The target is a bacterial YdhG-like domain-containing protein.

Target sequence: MSQNPDVDAWMSAYDNPQKDLVQAVRMAILQADDRVAECIKWQAPTFTYKGNIASFFPKAKKHASLMFHKGAEIPGDFPSLEGDGKEARSMKFADLEDLAAKREELETIILAWIEMKG

Starting minibinder sequence: GLKETVAFLAKKYYEMKAEGDPAPFAGADDRRDAVTMVIFQDLMDGDGELIDPDLNADEIKELVLAEINQ

Predicted complex (target, then binder):
């Protein structure tokens, strides 16, 4: 789906060393599948498809950090999804090289979510 | 302690709800995810690690959800 102006405005105002990397991760998610939408929830960019897929963690300064709200439920083996909680998982990107290394995994996670939700 | 932490986070949840669009607090799934985001903002450092390693984020989340009475 196309970029949401509310998220564009949020990104424009976002004062963080990882701003450009966050924008790159955002683009990668939107490019994974046209059915993914984006919005601002809880003062953070949030990606949706029949529920909340992931939100950025805006305070992270060493990484672009995504919180996959139901990450534990997404079918598949995803080494870059971190955490041992019952629901949420995080995915961190250190720089553009790390995003490139993890891009296929990120796309697979998004597509697995979409398939799970139908 | 745990009780004080839960009360603090419930307050932060209501502050976040009051500051902006109430729509992402209307449904049960959104409320759960809002509590997760409150925990991230107020109990985790910039790397996503709990500021107190003795805390259990899953336990806190369920207690905060019980406190806010969906």
């Amino acid at each position: 789906m196309s970029q949401n102006p509310d998220v564009d405005a949020w990104m424009s105002a976002y004062d963080n060393p990882q701003k450009d990397l966050v924008q790159a991760v955002r683009m990668a998610i939107l490019q994974a599948d046209d059915r993914v939408a984006e919005c601002i929830k809880w003062q953070a960019p949030t990606f949706t498809y029949k529920g909340n897929i992931a939100s950025f963690f805006p305070k992270a300064k060493k990484h672009a950090s995504l919180m996959f709200h139901k990450g534990a439920e997404i079918p598949g083996d995803f080494p870059s999804l971190e955490g041992d909680g019952k629901e949420a998982r995080s995915m961190k990107f250190a720089d553009l090289e790390d995003l490139a290394a993890k891009r296929e995994e990120l796309e697979t996670i998004i597509l697995a979510w979409i398939e799970m939700k139908g | 302690g745990l009780k004080e932490t839960v009360a603090f986070l419930a307050k932060k949840y209501y502050e976040m709800k009051a500051e902006g669009d109430p729509a992402p607090f209307a449904g049960a799934d959104d409320r759960r995810d809002a509590v997760t985001m409150v925990i991230f903002q107020d109990l985790m450092d910039g790397d996503g690690e709990l500021i107190d390693p003795d805390l259990n984020a899953d336990e806190i989340k369920e207690l905060v959800l019980a406190e806010i009475n969906q």

All structures and binding outcomes described here are computed predictions, and none has been measured.

The first mutant, D33V, is predicted to destabilize the complex. In helix 3 of the binder, D33 lies against target W42 and H69, hydrogen bonds to target N52 and forms a salt bridge with target K70. Valine keeps the packing but can make neither polar interaction. Nearby, binder D30 loses its links to target K41 and N52, and binder R32 its salt bridge to target E87. Binder M16 and M37 gain some packing, which apparently cannot make up for the broken polar network.

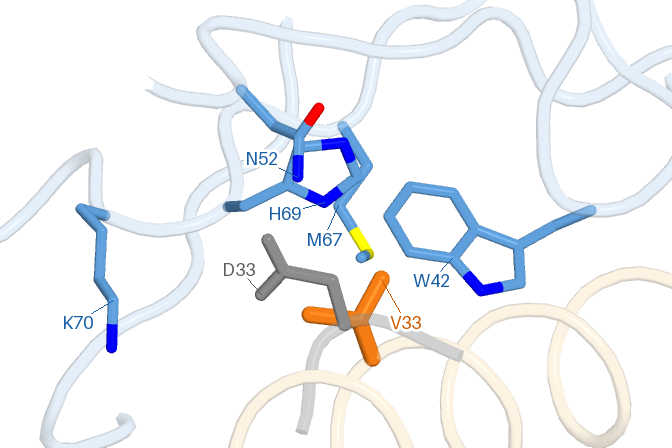
D33V beside target W42, N52, H69 and K70, with the old side chain in gray, the new one in orange and target residues in blue. Each close-up shows one of several predicted models, with close polar atoms joined by dashes; the discussion ignores those that don't recur across predictions.

D33L/M37F/F40L/G46W, also made from the starting design, is predicted to be very harmful. It removes the polar group at binder position 33, reshapes the side chains facing target W42, H69, F57 and M67, and puts a large ring on a loop glycine that only grazed the target. No reliable bound arrangement emerges, so the new contacts are unknown and no single substitution can be blamed.

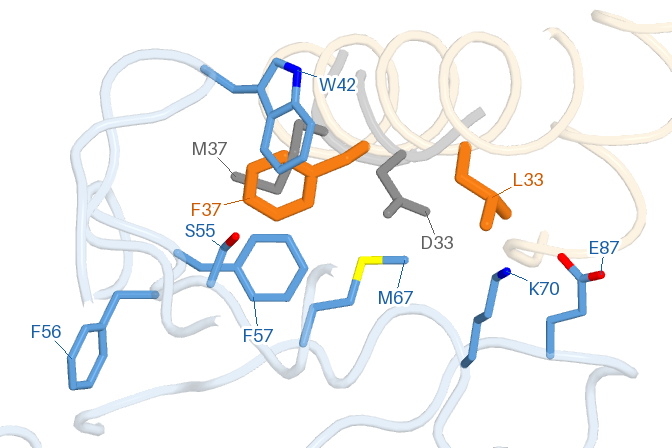
M37F and D33L among target residues including W42, S55, F57 and M67.

F25V/D30N/D33N/Q41E is predicted to destabilize the complex greatly. All four original binder residues touch target W42, and the two aspartates also pair with target K41 and K70. Aspartate to asparagine and glutamine to glutamate preserve shape but alter charge, while valine offers less surface than phenylalanine. The mutant cannot be placed on the target with confidence, which leaves open which change matters most.

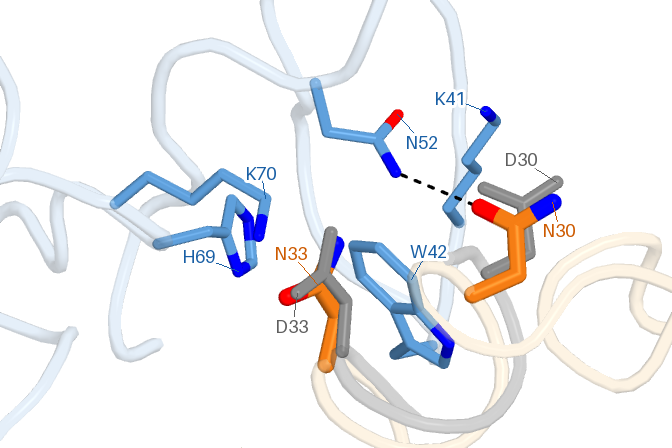
D33N and D30N with target K41, W42, N52, H69 and K70.

F40A is predicted to stabilize the complex. The phenylalanine in binder helix 3 rests on target F57 and M67, whereas alanine touches only F57. In the following loop, binder M44 gains a backbone hydrogen bond to target K59, and binder D47 loses its salt bridge to target K62. One reading is that the ring is too bulky here and its removal lets the helix and loop settle better. The F40A mutant becomes the best design so far.

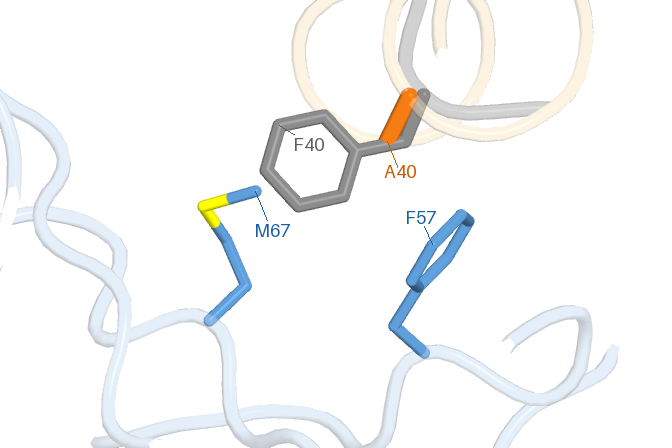
F40A facing target F57 and M67.

Adding E19D/D29L/Q41H/D47P to that design is predicted to be severely harmful. Before the change, binder E19 hydrogen bonds to target Q43, binder D29 pairs with target K70, binder Q41 bonds to the backbone of target W42, and the backbone of binder D47 bonds to target K92. Each substitution could disturb one of these links by altering reach, charge or backbone freedom, but there is no trustworthy pose in which to check.

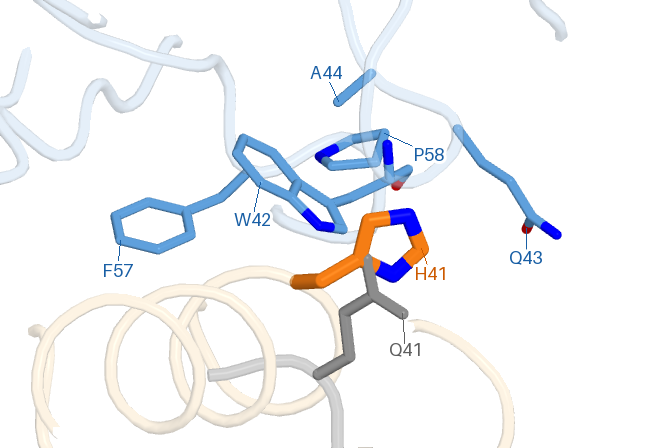
Q41H near target W42, Q43, A44, F57 and P58.

M16F is predicted to destabilize the complex strongly. In binder helix 1, both methionine and phenylalanine lie against target W42 and Q43, and the visible loss is the salt bridge from binder D29 to target K70. These contacts do not readily explain so large an effect. Possibly a rigid ring fits this surface less well than a flexible chain.

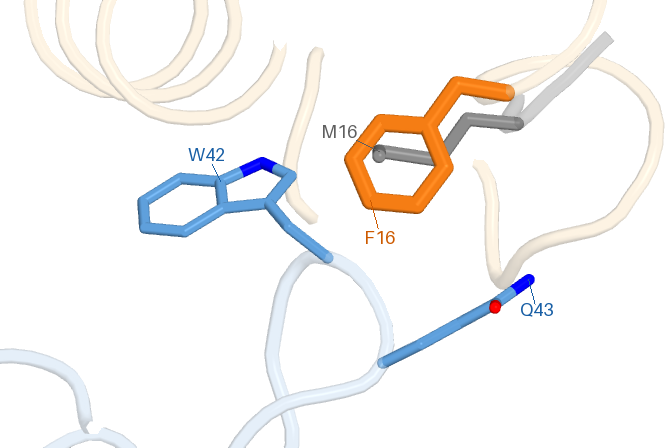
M16F next to target W42 and Q43.

The loop substitution D47Y is predicted to be very harmful. Binder D47 makes a backbone hydrogen bond to target K92, while tyrosine finds no lasting partner and the whole binder shifts. Binder M37 and Q41 pick up packing, but binder M16 and F25 come off target W42, and binder P24 comes off target K41. Aspartate may support a loop shape that keeps the binder in register, even though its contact runs through the backbone.

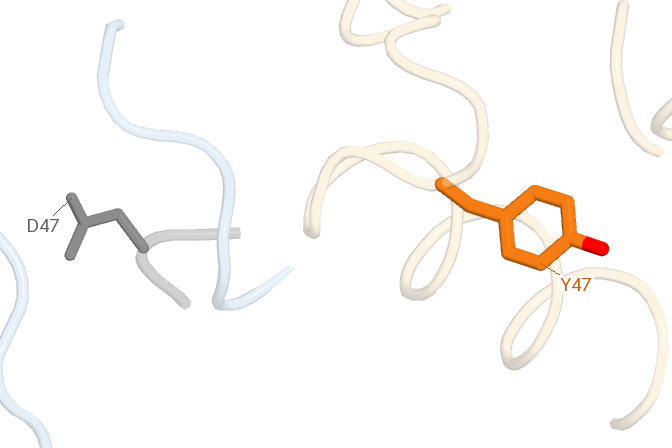
D47Y, with the old binder overlaid on the new pose and no target residue near enough to draw.

D30Y/D33I/A34L/T36Y is predicted to destabilize the complex severely. These substitutions in binder helix 3 remove the carboxylates that engage target K41, N52 and K70, and enlarge the small residues lying against target W42 and M67. No dependable pose results. Lost polar bonds and crowding are both plausible causes, and this mutant cannot separate them.

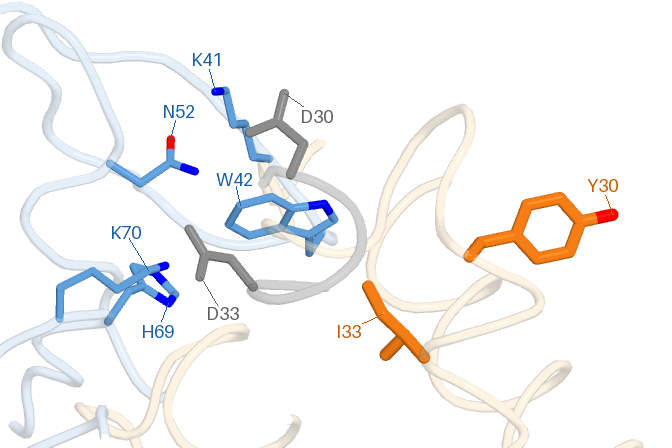
D33I and D30Y overlaid on the earlier design's pose, with target K41, W42, N52, H69 and K70.

D33H is predicted to be harmless, leaving the complex about as stable as before. Histidine gives up the salt bridge to target K70, but it lies against target W42, N52, H69 and K70 and keeps the hydrogen bond to N52. An unfavorable approach between binder E62 and target E87 also disappears. Set beside D33V, this suggests that hydrogen bonding matters more than negative charge at this position. With no clear gain, the best design so far keeps D33.

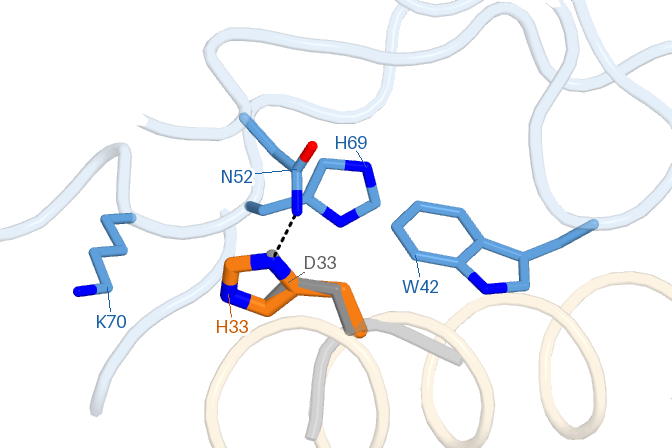
D33H surrounded by target W42, N52, H69 and K70.

At the same position, D33L is predicted to be highly harmful. Leucine touches target W42, N52 and H69 but forms no hydrogen bond or salt bridge. As with valine, the salt bridges from binder D30 to target K41 and from binder R32 to target E87 also vanish, and new loop contacts with target K61 and K62 do not compensate. The likely lesson is that this site needs a polar group, and filling the space is not enough.

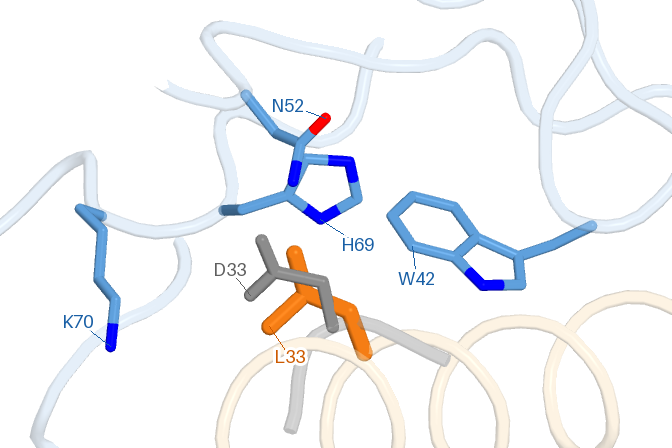
D33L with target W42, N52, H69 and K70.

A40E is predicted to destabilize the complex. Glutamate keeps the contact with target F57 and reaches target M67 again, as the original phenylalanine did. A charge between two nonpolar side chains probably pays a price for shedding water. Since alanine outperforms both larger residues, small size may itself be what suits binder position 40.

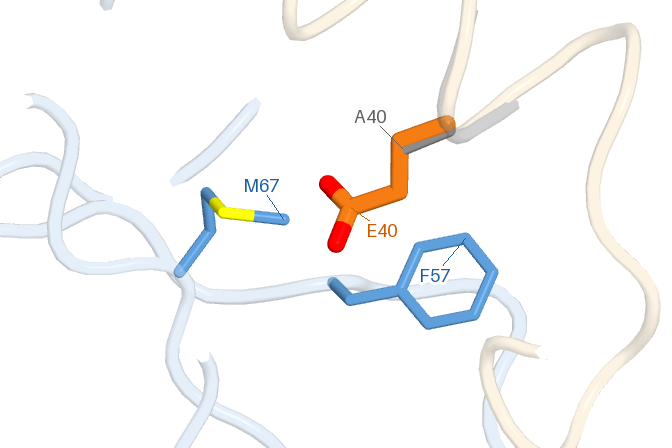
A40E opposite target F57 and M67.

M16S is predicted to be harmful. Serine does not maintain methionine's contacts with target W42 and Q43, and the binder moves. Binder P24 loses its packing on target K41 and W42 along with its backbone hydrogen bond to W42, while binder M37 and M44 gain contact with target F57. Taken with M16F, this suggests that position 16 needs both reach and flexibility.

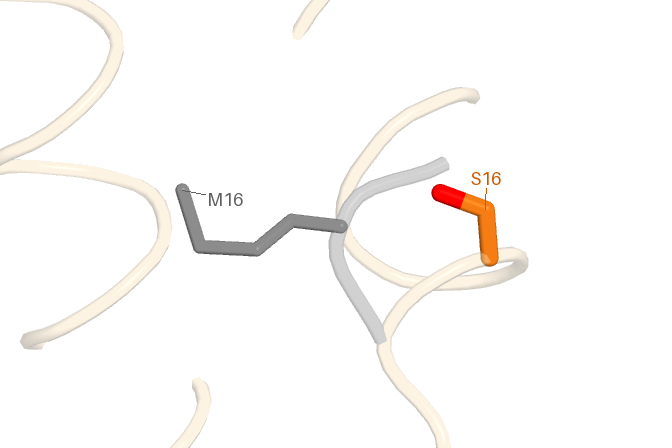
M16S, with the old binder superimposed on the new pose and no target residue close enough to show.

D30H is predicted to destabilize the complex greatly. Histidine in binder helix 3 still touches target K41 and W42, but the aspartate's salt bridge to K41 and hydrogen bond to target N52 are gone. So is the backbone bond from binder P24 to target W42. Histidine is thus tolerated at position 33 but not one helical turn away, perhaps because only at 33 does it preserve the bond to N52.

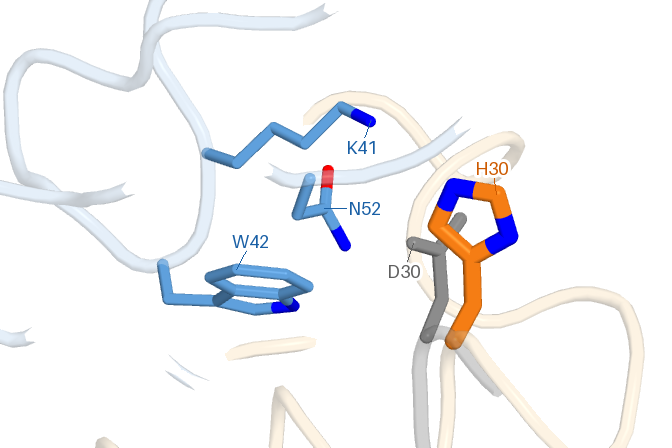
D30H alongside target K41, W42 and N52.

F25Y/D33H/D45E/D58L is predicted to be very harmful. Binder Y25 still rests on target W42, and binder H33 keeps the bond to target N52 without the salt bridge to target K70. Binder E45 has no steady partner, and its neighbor M44 loses the backbone bond to target K59. In helix 4, L58 gives up the aspartate's packing on target G85 and K86 and its hydrogen bond to the K86 backbone. Because D33H alone is tolerated, suspicion falls on the other substitutions or on the combination.

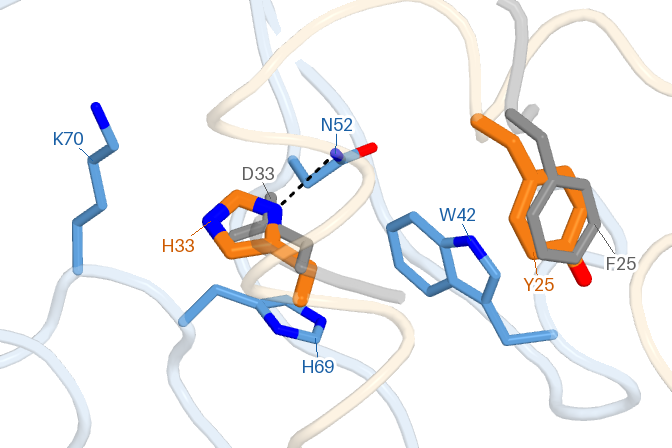
D33H and F25Y with target W42, N52, H69 and K70.

On its own, D58N is predicted to destabilize the complex. Asparagine is nearly the same shape as aspartate, yet it only brushes target K86, losing the hydrogen bond to that backbone and the contact with target G85. A carboxylate is a stronger hydrogen bond acceptor than an amide, which may be why aspartate holds this target loop while asparagine and leucine do not.

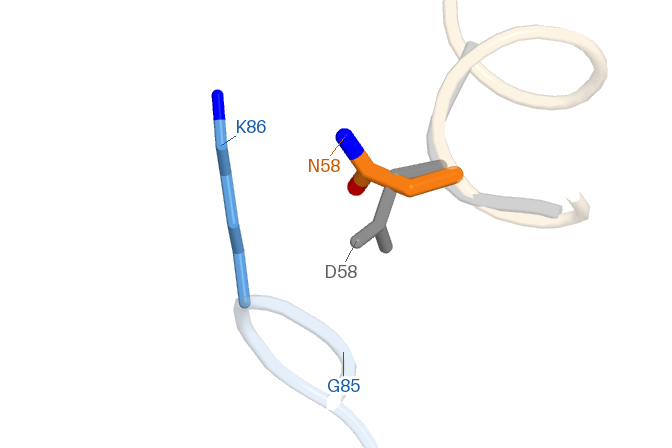
D58N near target G85 and K86.

Q41Y is predicted to be helpful. Tyrosine in binder helix 3 preserves both of glutamine's hydrogen bonds, one to the backbone of target W42 and one from its own backbone to target K59. It also packs against target P58. Aromatic rings sit well on proline, so the gain probably comes from adding nonpolar contact at no polar cost. Q41Y joins F40A in the best design so far.

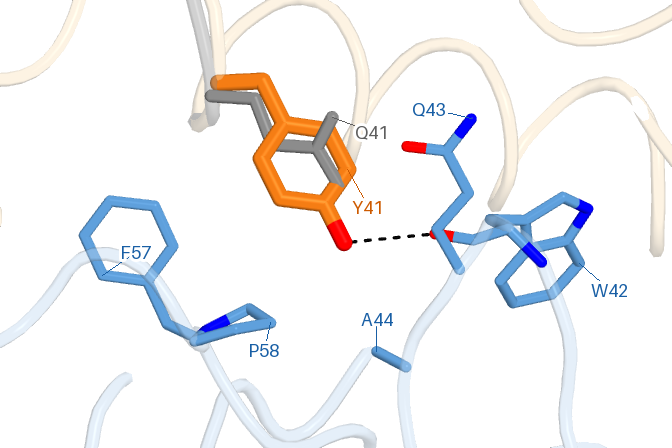
Q41Y among target W42, Q43, A44, F57 and P58.

D29E is predicted to leave the stability of the complex essentially unchanged. In the best design so far, D29 of binder helix 3 has no persistent target contact, and the longer glutamate forms a salt bridge with target K70. Such a pair may earn little when water competes for both charges and two flexible chains must be held still. The substitution is not kept at this step.

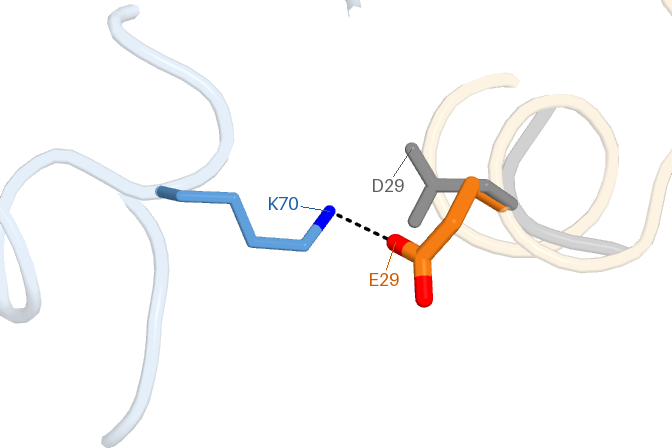
D29E and target K70.

P24A/F25Y/D29E/D54S is predicted to stabilize the complex. In binder helix 2, A24 retains proline's packing on target K41 and W42 and its backbone bond to W42, while Y25 lies on W42 as phenylalanine did. Binder E29 pairs with target K70, and loop position 54 has no steady contact before or after. Binder E19 loses its bond to target Q43, and binder D30 its packing on W42. The contacts do not explain the gain, especially as D29E alone is neutral, so the credit goes to the set. All four substitutions are kept.

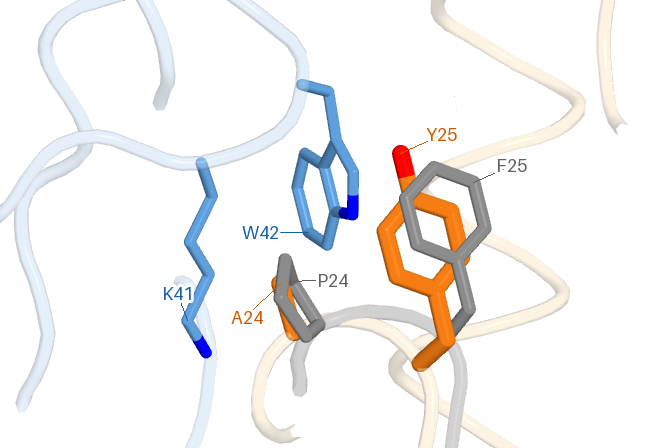
P24A and F25Y beside target K41 and W42.

The best design overall carries P24A/F25Y/D29E/F40A/Q41Y/D54S. It has a confidently modelled interface and is predicted to form a far more stable complex than the starting design.

Its sequence: GLKETVAFLAKKYYEMKAEGDPAAYAGAEDRRDAVTMVIAYDLMDGDGELIDPSLNADEIKELVLAEINQ

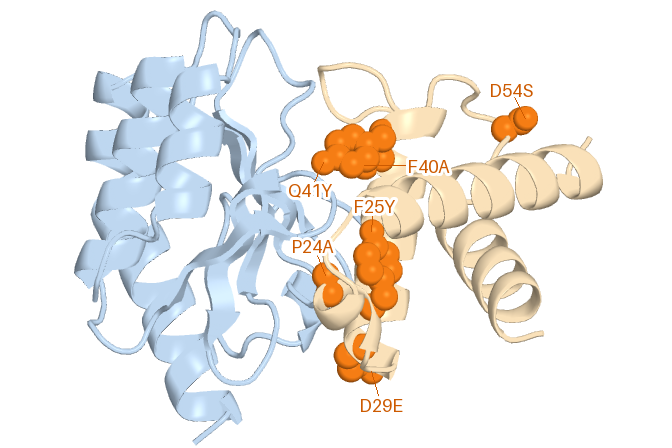
The whole final complex, with the target in pale blue, the binder in pale orange and side chains that differ from the start as orange spheres.

Against this target, the predictions favor a binder that surrounds target W42, using binder M16, A24, Y25, D33, A34 and M37. Position 16 does better with flexible methionine than with phenylalanine or serine. Facing target F57 and P58, the preferred pairing is a small residue at binder position 40 and, at 41, a tyrosine that both packs and hydrogen bonds.

The predictions also favor specific polar groups. Binder position 30 prefers aspartate for target K41 and N52, and position 33 needs a partner for N52, either aspartate or histidine. Aspartates are also favored at binder position 47, near target K92, and at 58, against the backbone of target K86. Binder R32 and K61 pair with target E87, though neither is varied here. The changes to avoid are hydrophobic replacements for these aspartates, bulk or charge at position 40, and substitutions that disturb several polar links at once.